The site on this target, a carrier domain-containing protein from Streptomyces, poses a mixed chemical problem. Nonpolar helix residues sit beside a loop rich in aspartates, so a binder has to cover hydrocarbon while finding partners for carboxylates that would otherwise face water.

Target sequence: MTPPVRAMTDQVRAAWIEVLGHDDFDDDTPFIEAGGHSLKATQVLIRLRRKLGVRLPNRLFFDHPTVRELAAAVERAAATSPLA

Starting antibody Fv: VH: EVQLVESGPALVKPTQTLTLTCSFSGFSLSTALVSVSWIRQPPGKALEWLALININPGFEYITYSSSLKTRLTISKDTSKSQVVLTMTNMDPVDTATYYCARNILTPETGITRIDLWGRGTLVTVSS VL: QPVLTQPPSASGTPGQRVTISCSGSSSNIEDYYVSWYQQVPGTAPKLLIYGDDKRHSGVPDRFSGSKSATSASLAISGLQSEDEADYYCAAKERRRRTYIVFGGGTKLTVL

Predicted complex (target, then binder):
């Protein structure tokens, strides 16, 4: 079993691939360097909110612009949810 | 039926620009992330990847082999189901069979693969 | 020097098990999925294995892939004469910013 952060990392990476249309980045690549912009960042957050059922404020992606950082932030947000 | 077919000149002279066309058909572009790669193989030698272009509507991703980047241009015309590669300043060492191939990317797993290859076209660069 | 190193040749007799190695590094095999391609002389390559260990549709289950650290391996059990071919591993290479790098290839001879 992988740790929760790695499982969340896989889910965030999948959302990036779906929105960007490619996988030419690693988990430490900033979203804008992978070809992202504000509209695509919103699309990533919409997919994550729907798939995970958690509240994710828009600033979360702005403050955590890599797959690794965003996954950790989402994991923390999910752990403090009343449903967790 | 799903196909890729390479076309272009069999013979070019040194310094000329090579233009190769990949005609593809039968691809489903709505259910997967799909790209076309060009790969070459000099006679009796190993495979060498050259370039890749995504062909899904709404995506513009292109990437090139870093060692050949300055000589390569890849483009697509999805209305004609074609991908075009140009390679400038051809030299006899560029003699090879050139393949176009389909690359599939599965977003959920991040797994990519080249699941379909054209038959290849031999390009000879004369001395 | 190829980024992914394969033995230039391998051999076996019908019915034996043969393995073909692919040595790389932390910038390719360790972090990225490996695929394997078979090329019968005079023909285009075809996909055997992707995602380190998944068989492509139609590939016999006597072909298998595995990975440990910076090395990947293709195994062929129950070797048959039609398995005589060249075999290539492939992976992404982060350091060279190269989407696909192929190994140098292994010529398998069936004795």

Numbering runs sequentially along each chain, with antibody residues marked heavy or light. Every statement about binding rests on a computed assessment of a predicted interface, and neither structures nor outcomes are measured.

At the start, heavy Leu33, Phe59, Leu105 and Pro107 cover parts of the target stretch from Ile17 to Asp23. Heavy Tyr61 hydrogen-bonds to target Asp24, while light Lys92 and Tyr99 engage target Asp23. Each round is compared with the baseline, the best design so far.

## Round 1: heavy position 32

Heavy Ala32Ser ranks about level with the baseline and is not kept. Neither side chain makes lasting contact with the target from this CDR-H1 position, so the added hydroxyl apparently has nothing to engage.

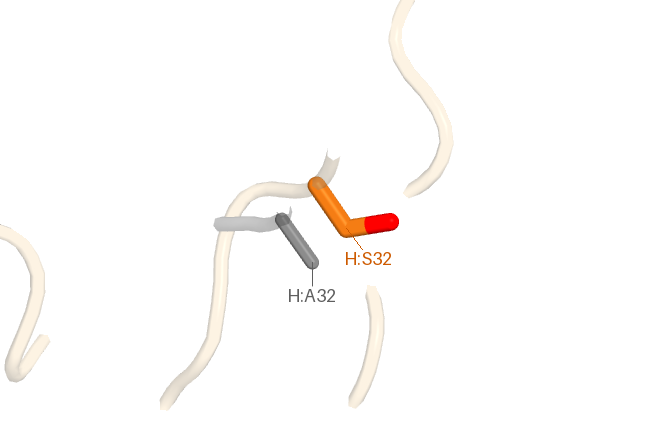
Heavy Ala32Ser has no target residue near enough to draw; close-ups show the old side chain in gray, the new in orange and target residues in blue. In every panel, a dashed line is a polar contact in that particular model; some don't hold up in repeat predictions, and the text doesn't count them.

## Round 2: heavy position 60

With heavy Glu60Arg, predicted affinity is essentially unchanged, and glutamate stays. A positive charge might seem suited to an acidic target, but neither residue settles against it from this spot in CDR-H2.

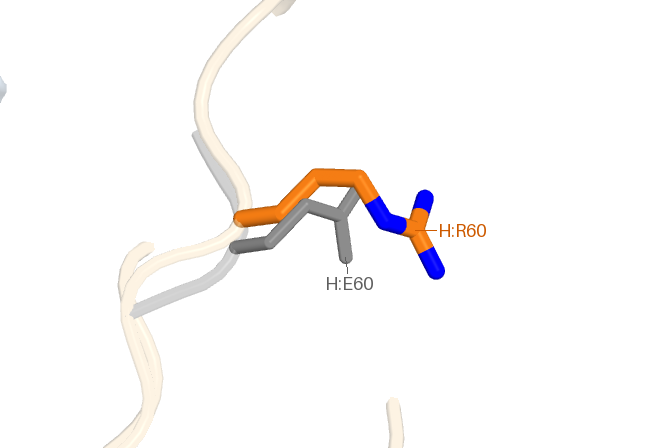
Heavy Glu60Arg is shown with no target residue in drawing range.

## Round 3: heavy position 105

Heavy Leu105Met is predicted to bind far more weakly and is dropped. The CDR-H3 leucine lies against target Ile17, His22 and Asp23, bridging helix and loop, whereas the methionine variant cannot be placed reliably. Both are hydrophobic, so methionine's more flexible, unbranched shape may be the difficulty.

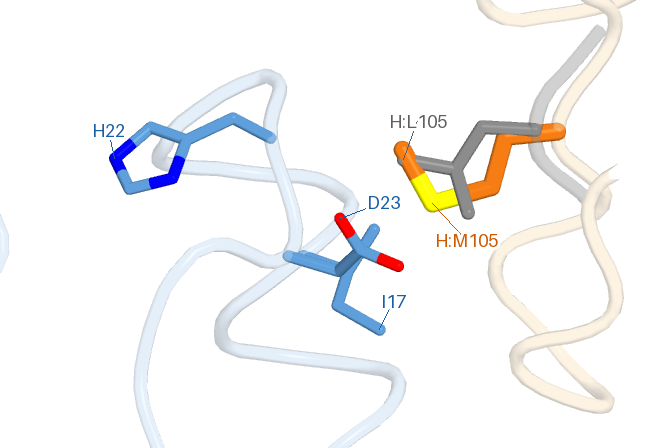
Heavy Leu105Met appears with target Ile17, His22 and Asp23.

## Round 4: heavy position 108

Heavy Glu108Trp ranks much worse, so the baseline stands. Glutamate and tryptophan alike only graze target Ala14 from CDR-H3, and the contacts do not explain the loss.

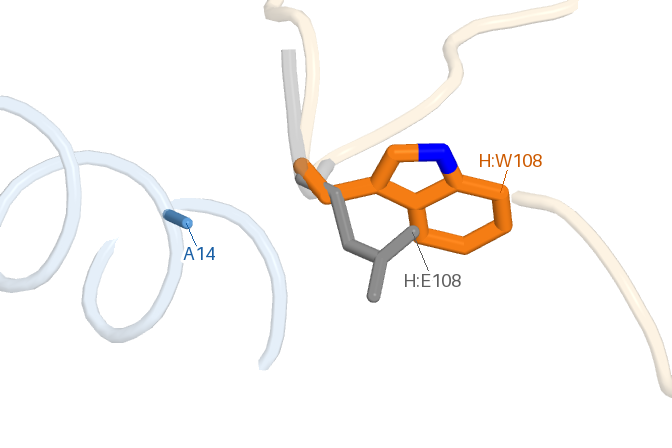
Heavy Glu108Trp is drawn beside target Ala14.

## Round 5: heavy position 105

Heavy Leu105Tyr is expected neither to help nor to hurt, and leucine is retained. Tyrosine keeps target Ile17 but exchanges His22 and Asp23 for Glu18, to which it hydrogen-bonds.

Elsewhere, heavy Asn54 gains a hydrogen bond to the target Gly21 backbone, and heavy Thr112 contacts and hydrogen-bonds to target Asp23. Heavy Pro107 leaves target Ile17 and Glu18, and light Lys92 loses its bond to the Asp23 backbone. These gains and losses seem to cancel.

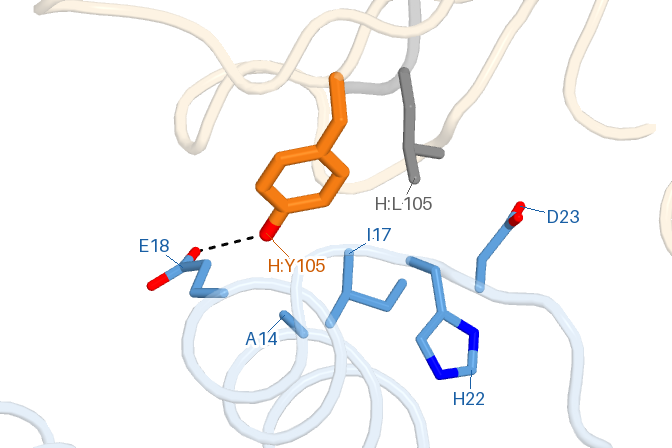
Heavy Leu105Tyr is shown with target Ala14, Ile17, Glu18, His22 and Asp23.

## Round 6: heavy position 112

Predicted affinity holds steady with heavy Thr112Asn, which is not adopted. Both small polar residues merely brush target Asp23 from CDR-H3, and the amide finds no new partner on the target.

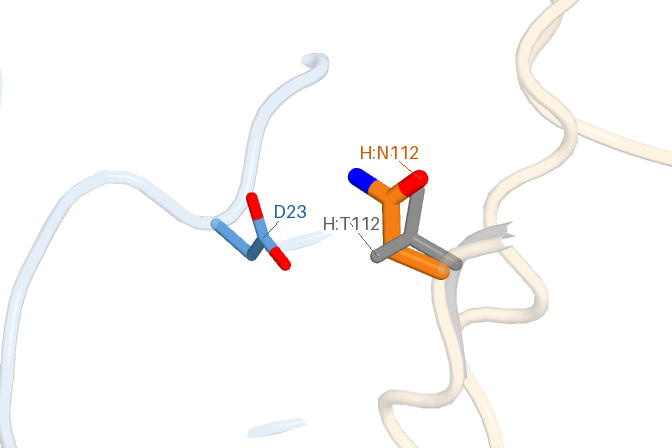
Heavy Thr112Asn appears next to target Asp23.

## Round 7: heavy position 33

Heavy Leu33Gly is predicted to diminish binding sharply and is discarded. The CDR-H1 leucine covers target Ile17 and Gly21, and without it the model finds no dependable binding arrangement. Glycine probably leaves that nonpolar patch exposed and may also loosen the antibody loop.

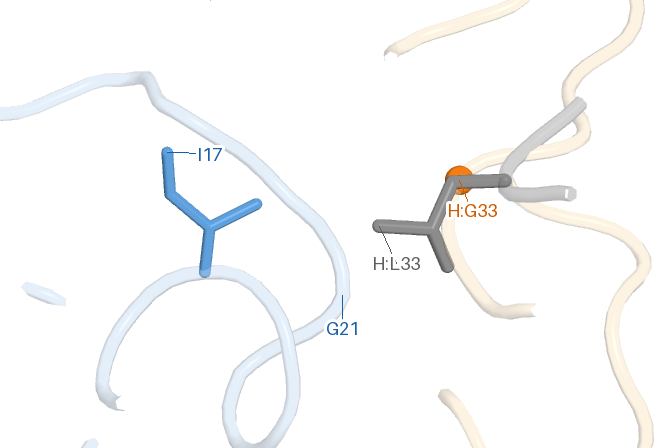
Heavy Leu33Gly is drawn with target Ile17 and Gly21.

## Round 8: heavy position 33

Heavy Leu33Val ranks worse, though less severely than glycine, so leucine remains. Valine still meets target Ile17 and Gly21 and adds Glu18. Heavy Asn54 also bonds to the target Gly21 backbone, and heavy Phe59 reaches target Val19. The extra contacts do not compensate, which suggests that leucine's greater reach gives the better fit.

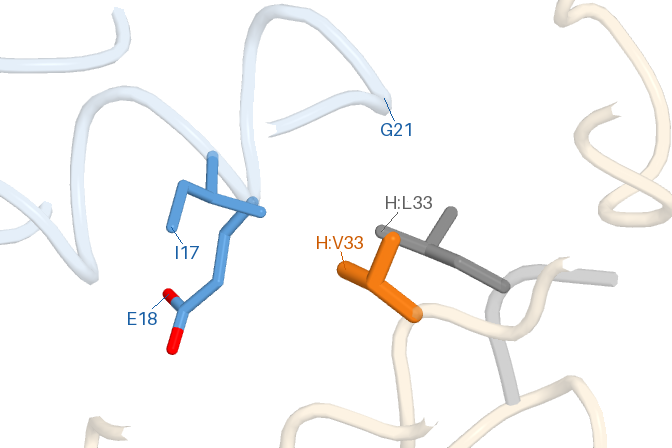
Heavy Leu33Val is shown with target Ile17, Glu18 and Gly21.

## Round 9: heavy position 112

Predicted affinity decreases with heavy Thr112Tyr, and the baseline is unchanged. Threonine's faint contact with target Asp23 disappears, although heavy Asn54 gains a hydrogen bond to the target Gly21 backbone. Since asparagine is tolerated here, the ring may simply be too bulky.

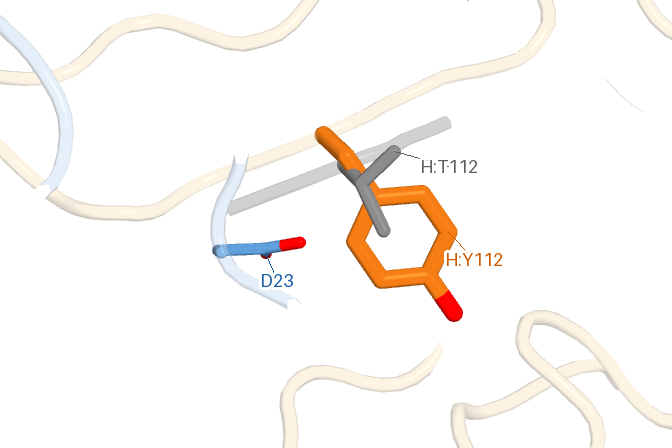
Heavy Thr112Tyr appears alongside target Asp23.

## Round 10: light position 92

Light Lys92Met is expected to hurt binding badly and is set aside. From CDR-L3, lysine forms a salt bridge with target Asp23 and a hydrogen bond to its backbone. The methionine variant has no trustworthy modelled placement. Methionine offers similar length without the charged amino group, so that group is probably what matters.

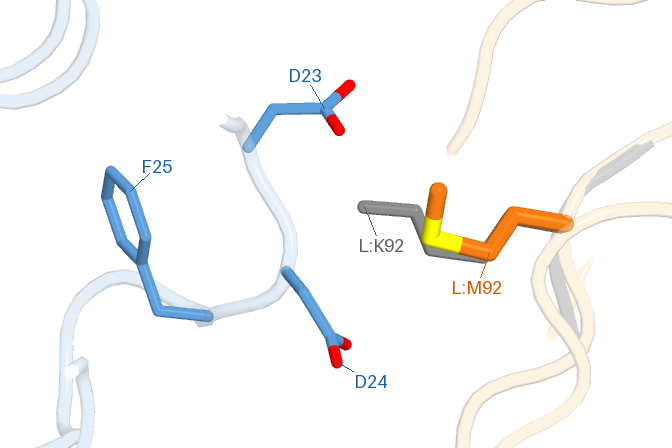
Light Lys92Met is overlaid on the earlier design's pose, with target Asp23, Asp24 and Phe25.

## Round 11: light position 95

Light Arg95Pro is predicted to bind more tightly and becomes the baseline. Arginine has no persistent target contact from this CDR-L3 position, whereas proline rests against target Asp24, Phe25 and Asp26. Light Lys92 also settles against target Asp23, and the light Arg96 backbone hydrogen-bonds to target Asp24.

Proline restricts backbone motion and may hold the antibody loop in a shape that matches the target's. Here, fit appears to be worth more than an unpaired positive charge.

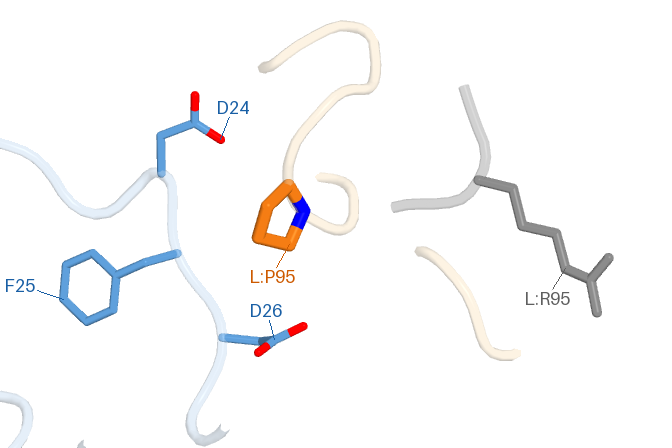
Light Arg95Pro is shown with target Asp24, Phe25 and Asp26, the old binder overlaid on the new pose.

## Round 12: heavy position 110

Heavy Gly110Arg ranks much the same as the new baseline and is not carried forward. Glycine in CDR-H3 only skims target Ile17 and Asp23. Arginine lies against both, forms a salt bridge with Asp23 and hydrogen-bonds to the backbones of target Asp23 and Phe25. Heavy Phe59 gains target Val19, and heavy Pro107 gains target Ala14.

However, the arginine also presses against target Arg13. Repulsion between these positive charges may offset the gains.

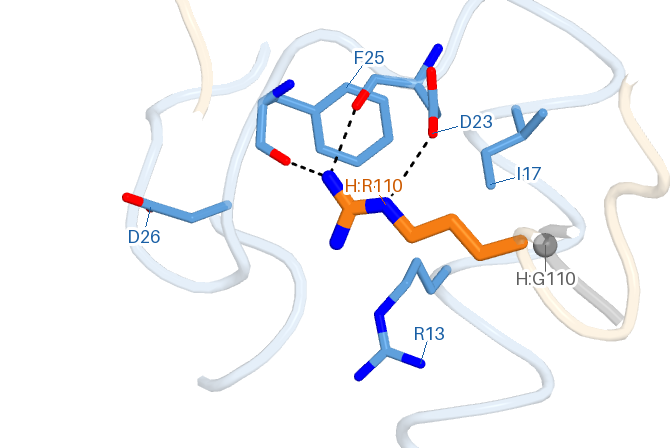
Heavy Gly110Arg is drawn with target Arg13, Ile17, Asp23, Phe25 and Asp26.

## Round 13: heavy position 109

Heavy Thr109Glu is predicted to boost binding and joins light Arg95Pro in the baseline. Neither threonine nor glutamate holds a target contact, so the benefit looks indirect, perhaps from a shift in CDR-H3.

Heavy Asn54 now hydrogen-bonds to the target Gly21 backbone, the heavy Ile111 backbone bonds to target Asp23, and heavy Pro107 trades target Glu18 for Ala14. Heavy Glu108 is no longer close to target Glu18, which may relieve repulsion. The backbone bond from light Arg96 to target Asp24 is lost.

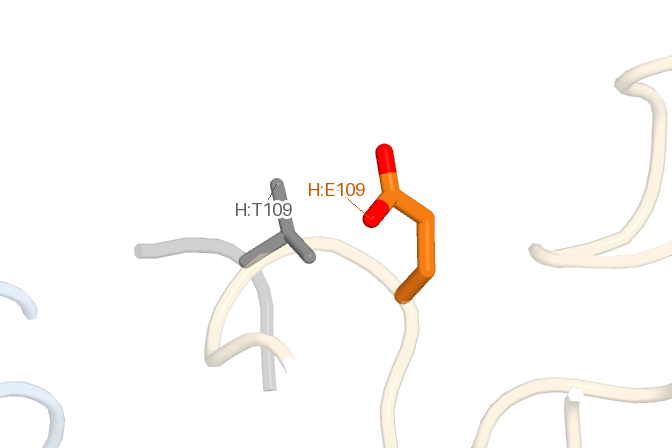
Heavy Thr109Glu is shown with the old binder overlaid on the new pose and no target residue near enough to draw.

## Round 14: light position 99

With light Tyr99Glu, predicted affinity decreases steeply, so tyrosine stays. This CDR-L3 residue hydrogen-bonds to the side chain and backbone of target Asp23 and lies against Asp23 and Asp24. Glutamate keeps none of this. Heavy Ile111 also loses its hold on target Asp23, and light Pro95 leaves target Phe25. The likely cause is that a ring and hydrogen-bond donor give way to a carboxylate that the aspartates repel.

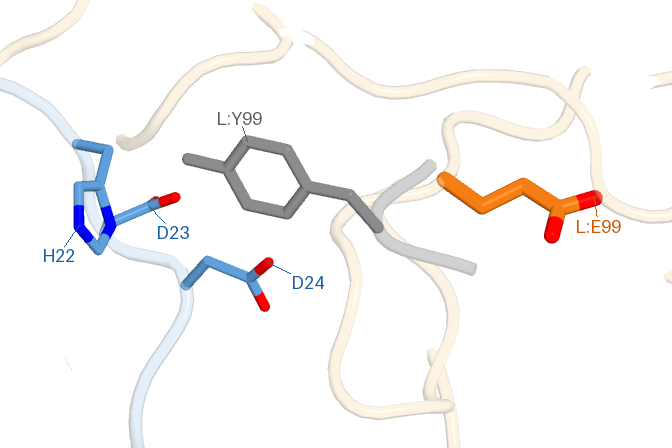
Light Tyr99Glu appears with target His22, Asp23 and Asp24.

## Round 15: heavy position 32

Heavy Ala32Ser, now made on the updated baseline, again ranks about the same and is left out. Both alanine and serine still lack a stable target contact.

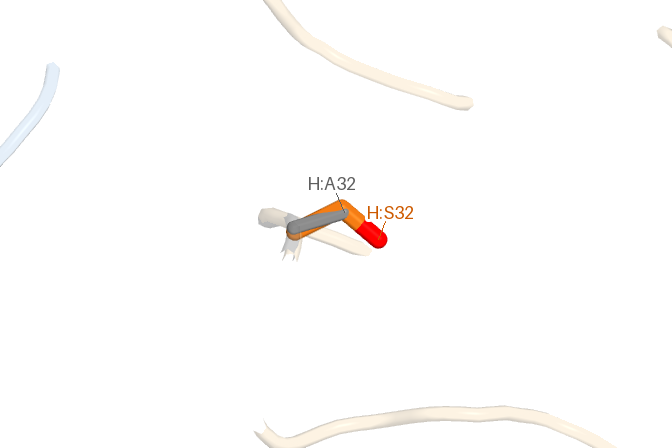
Heavy Ala32Ser is shown without target residues, as none lies close enough.

## What the target wants

The best design carries heavy Thr109Glu + light Arg95Pro. It ranks far better than the start, and its interface is predicted with confidence.

Final sequence: VH: EVQLVESGPALVKPTQTLTLTCSFSGFSLSTALVSVSWIRQPPGKALEWLALININPGFEYITYSSSLKTRLTISKDTSKSQVVLTMTNMDPVDTATYYCARNILTPEEGITRIDLWGRGTLVTVSS VL: QPVLTQPPSASGTPGQRVTISCSGSSSNIEDYYVSWYQQVPGTAPKLLIYGDDKRHSGVPDRFSGSKSATSASLAISGLQSEDEADYYCAAKERPRRTYIVFGGGTKLTVL

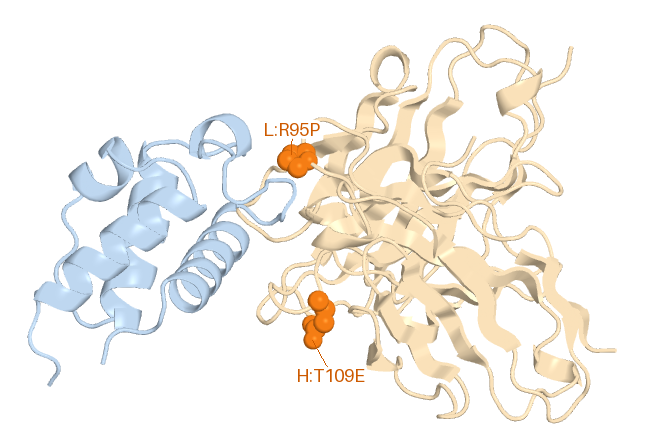
The whole final complex shows the target in pale blue, the binder in pale orange and the side chains that differ from the start as orange spheres.

The predictions favor surrounding target Asp23 with a positive charge at light 92 and a tyrosine at light 99, joined by the heavy Ile111 backbone. Over target Ile17 they favor substantial, well-fitted side chains: leucine at heavy 33, and leucine or tyrosine at heavy 105. Proline at light 95 extends the interface along target Asp24 to Asp26, and glutamate at heavy 109 seems to help indirectly.

Other modelled contacts are never tested by mutation. Heavy Phe59 covers target Leu20 and Gly21, heavy Tyr61 meets His22 and Asp24, heavy Pro107 meets Ala14 and Ile17, heavy Asn54 bonds to Gly21, and light Arg96 pairs with Glu33.

The predictions disfavor shrinking heavy 33, methionine at heavy 105 or light 92, an acid at light 99, and the large rings tried at heavy 108 and 112. Despite the site's acidity, added positive charge brings no predicted gain when it misses the target or lands beside target Arg13.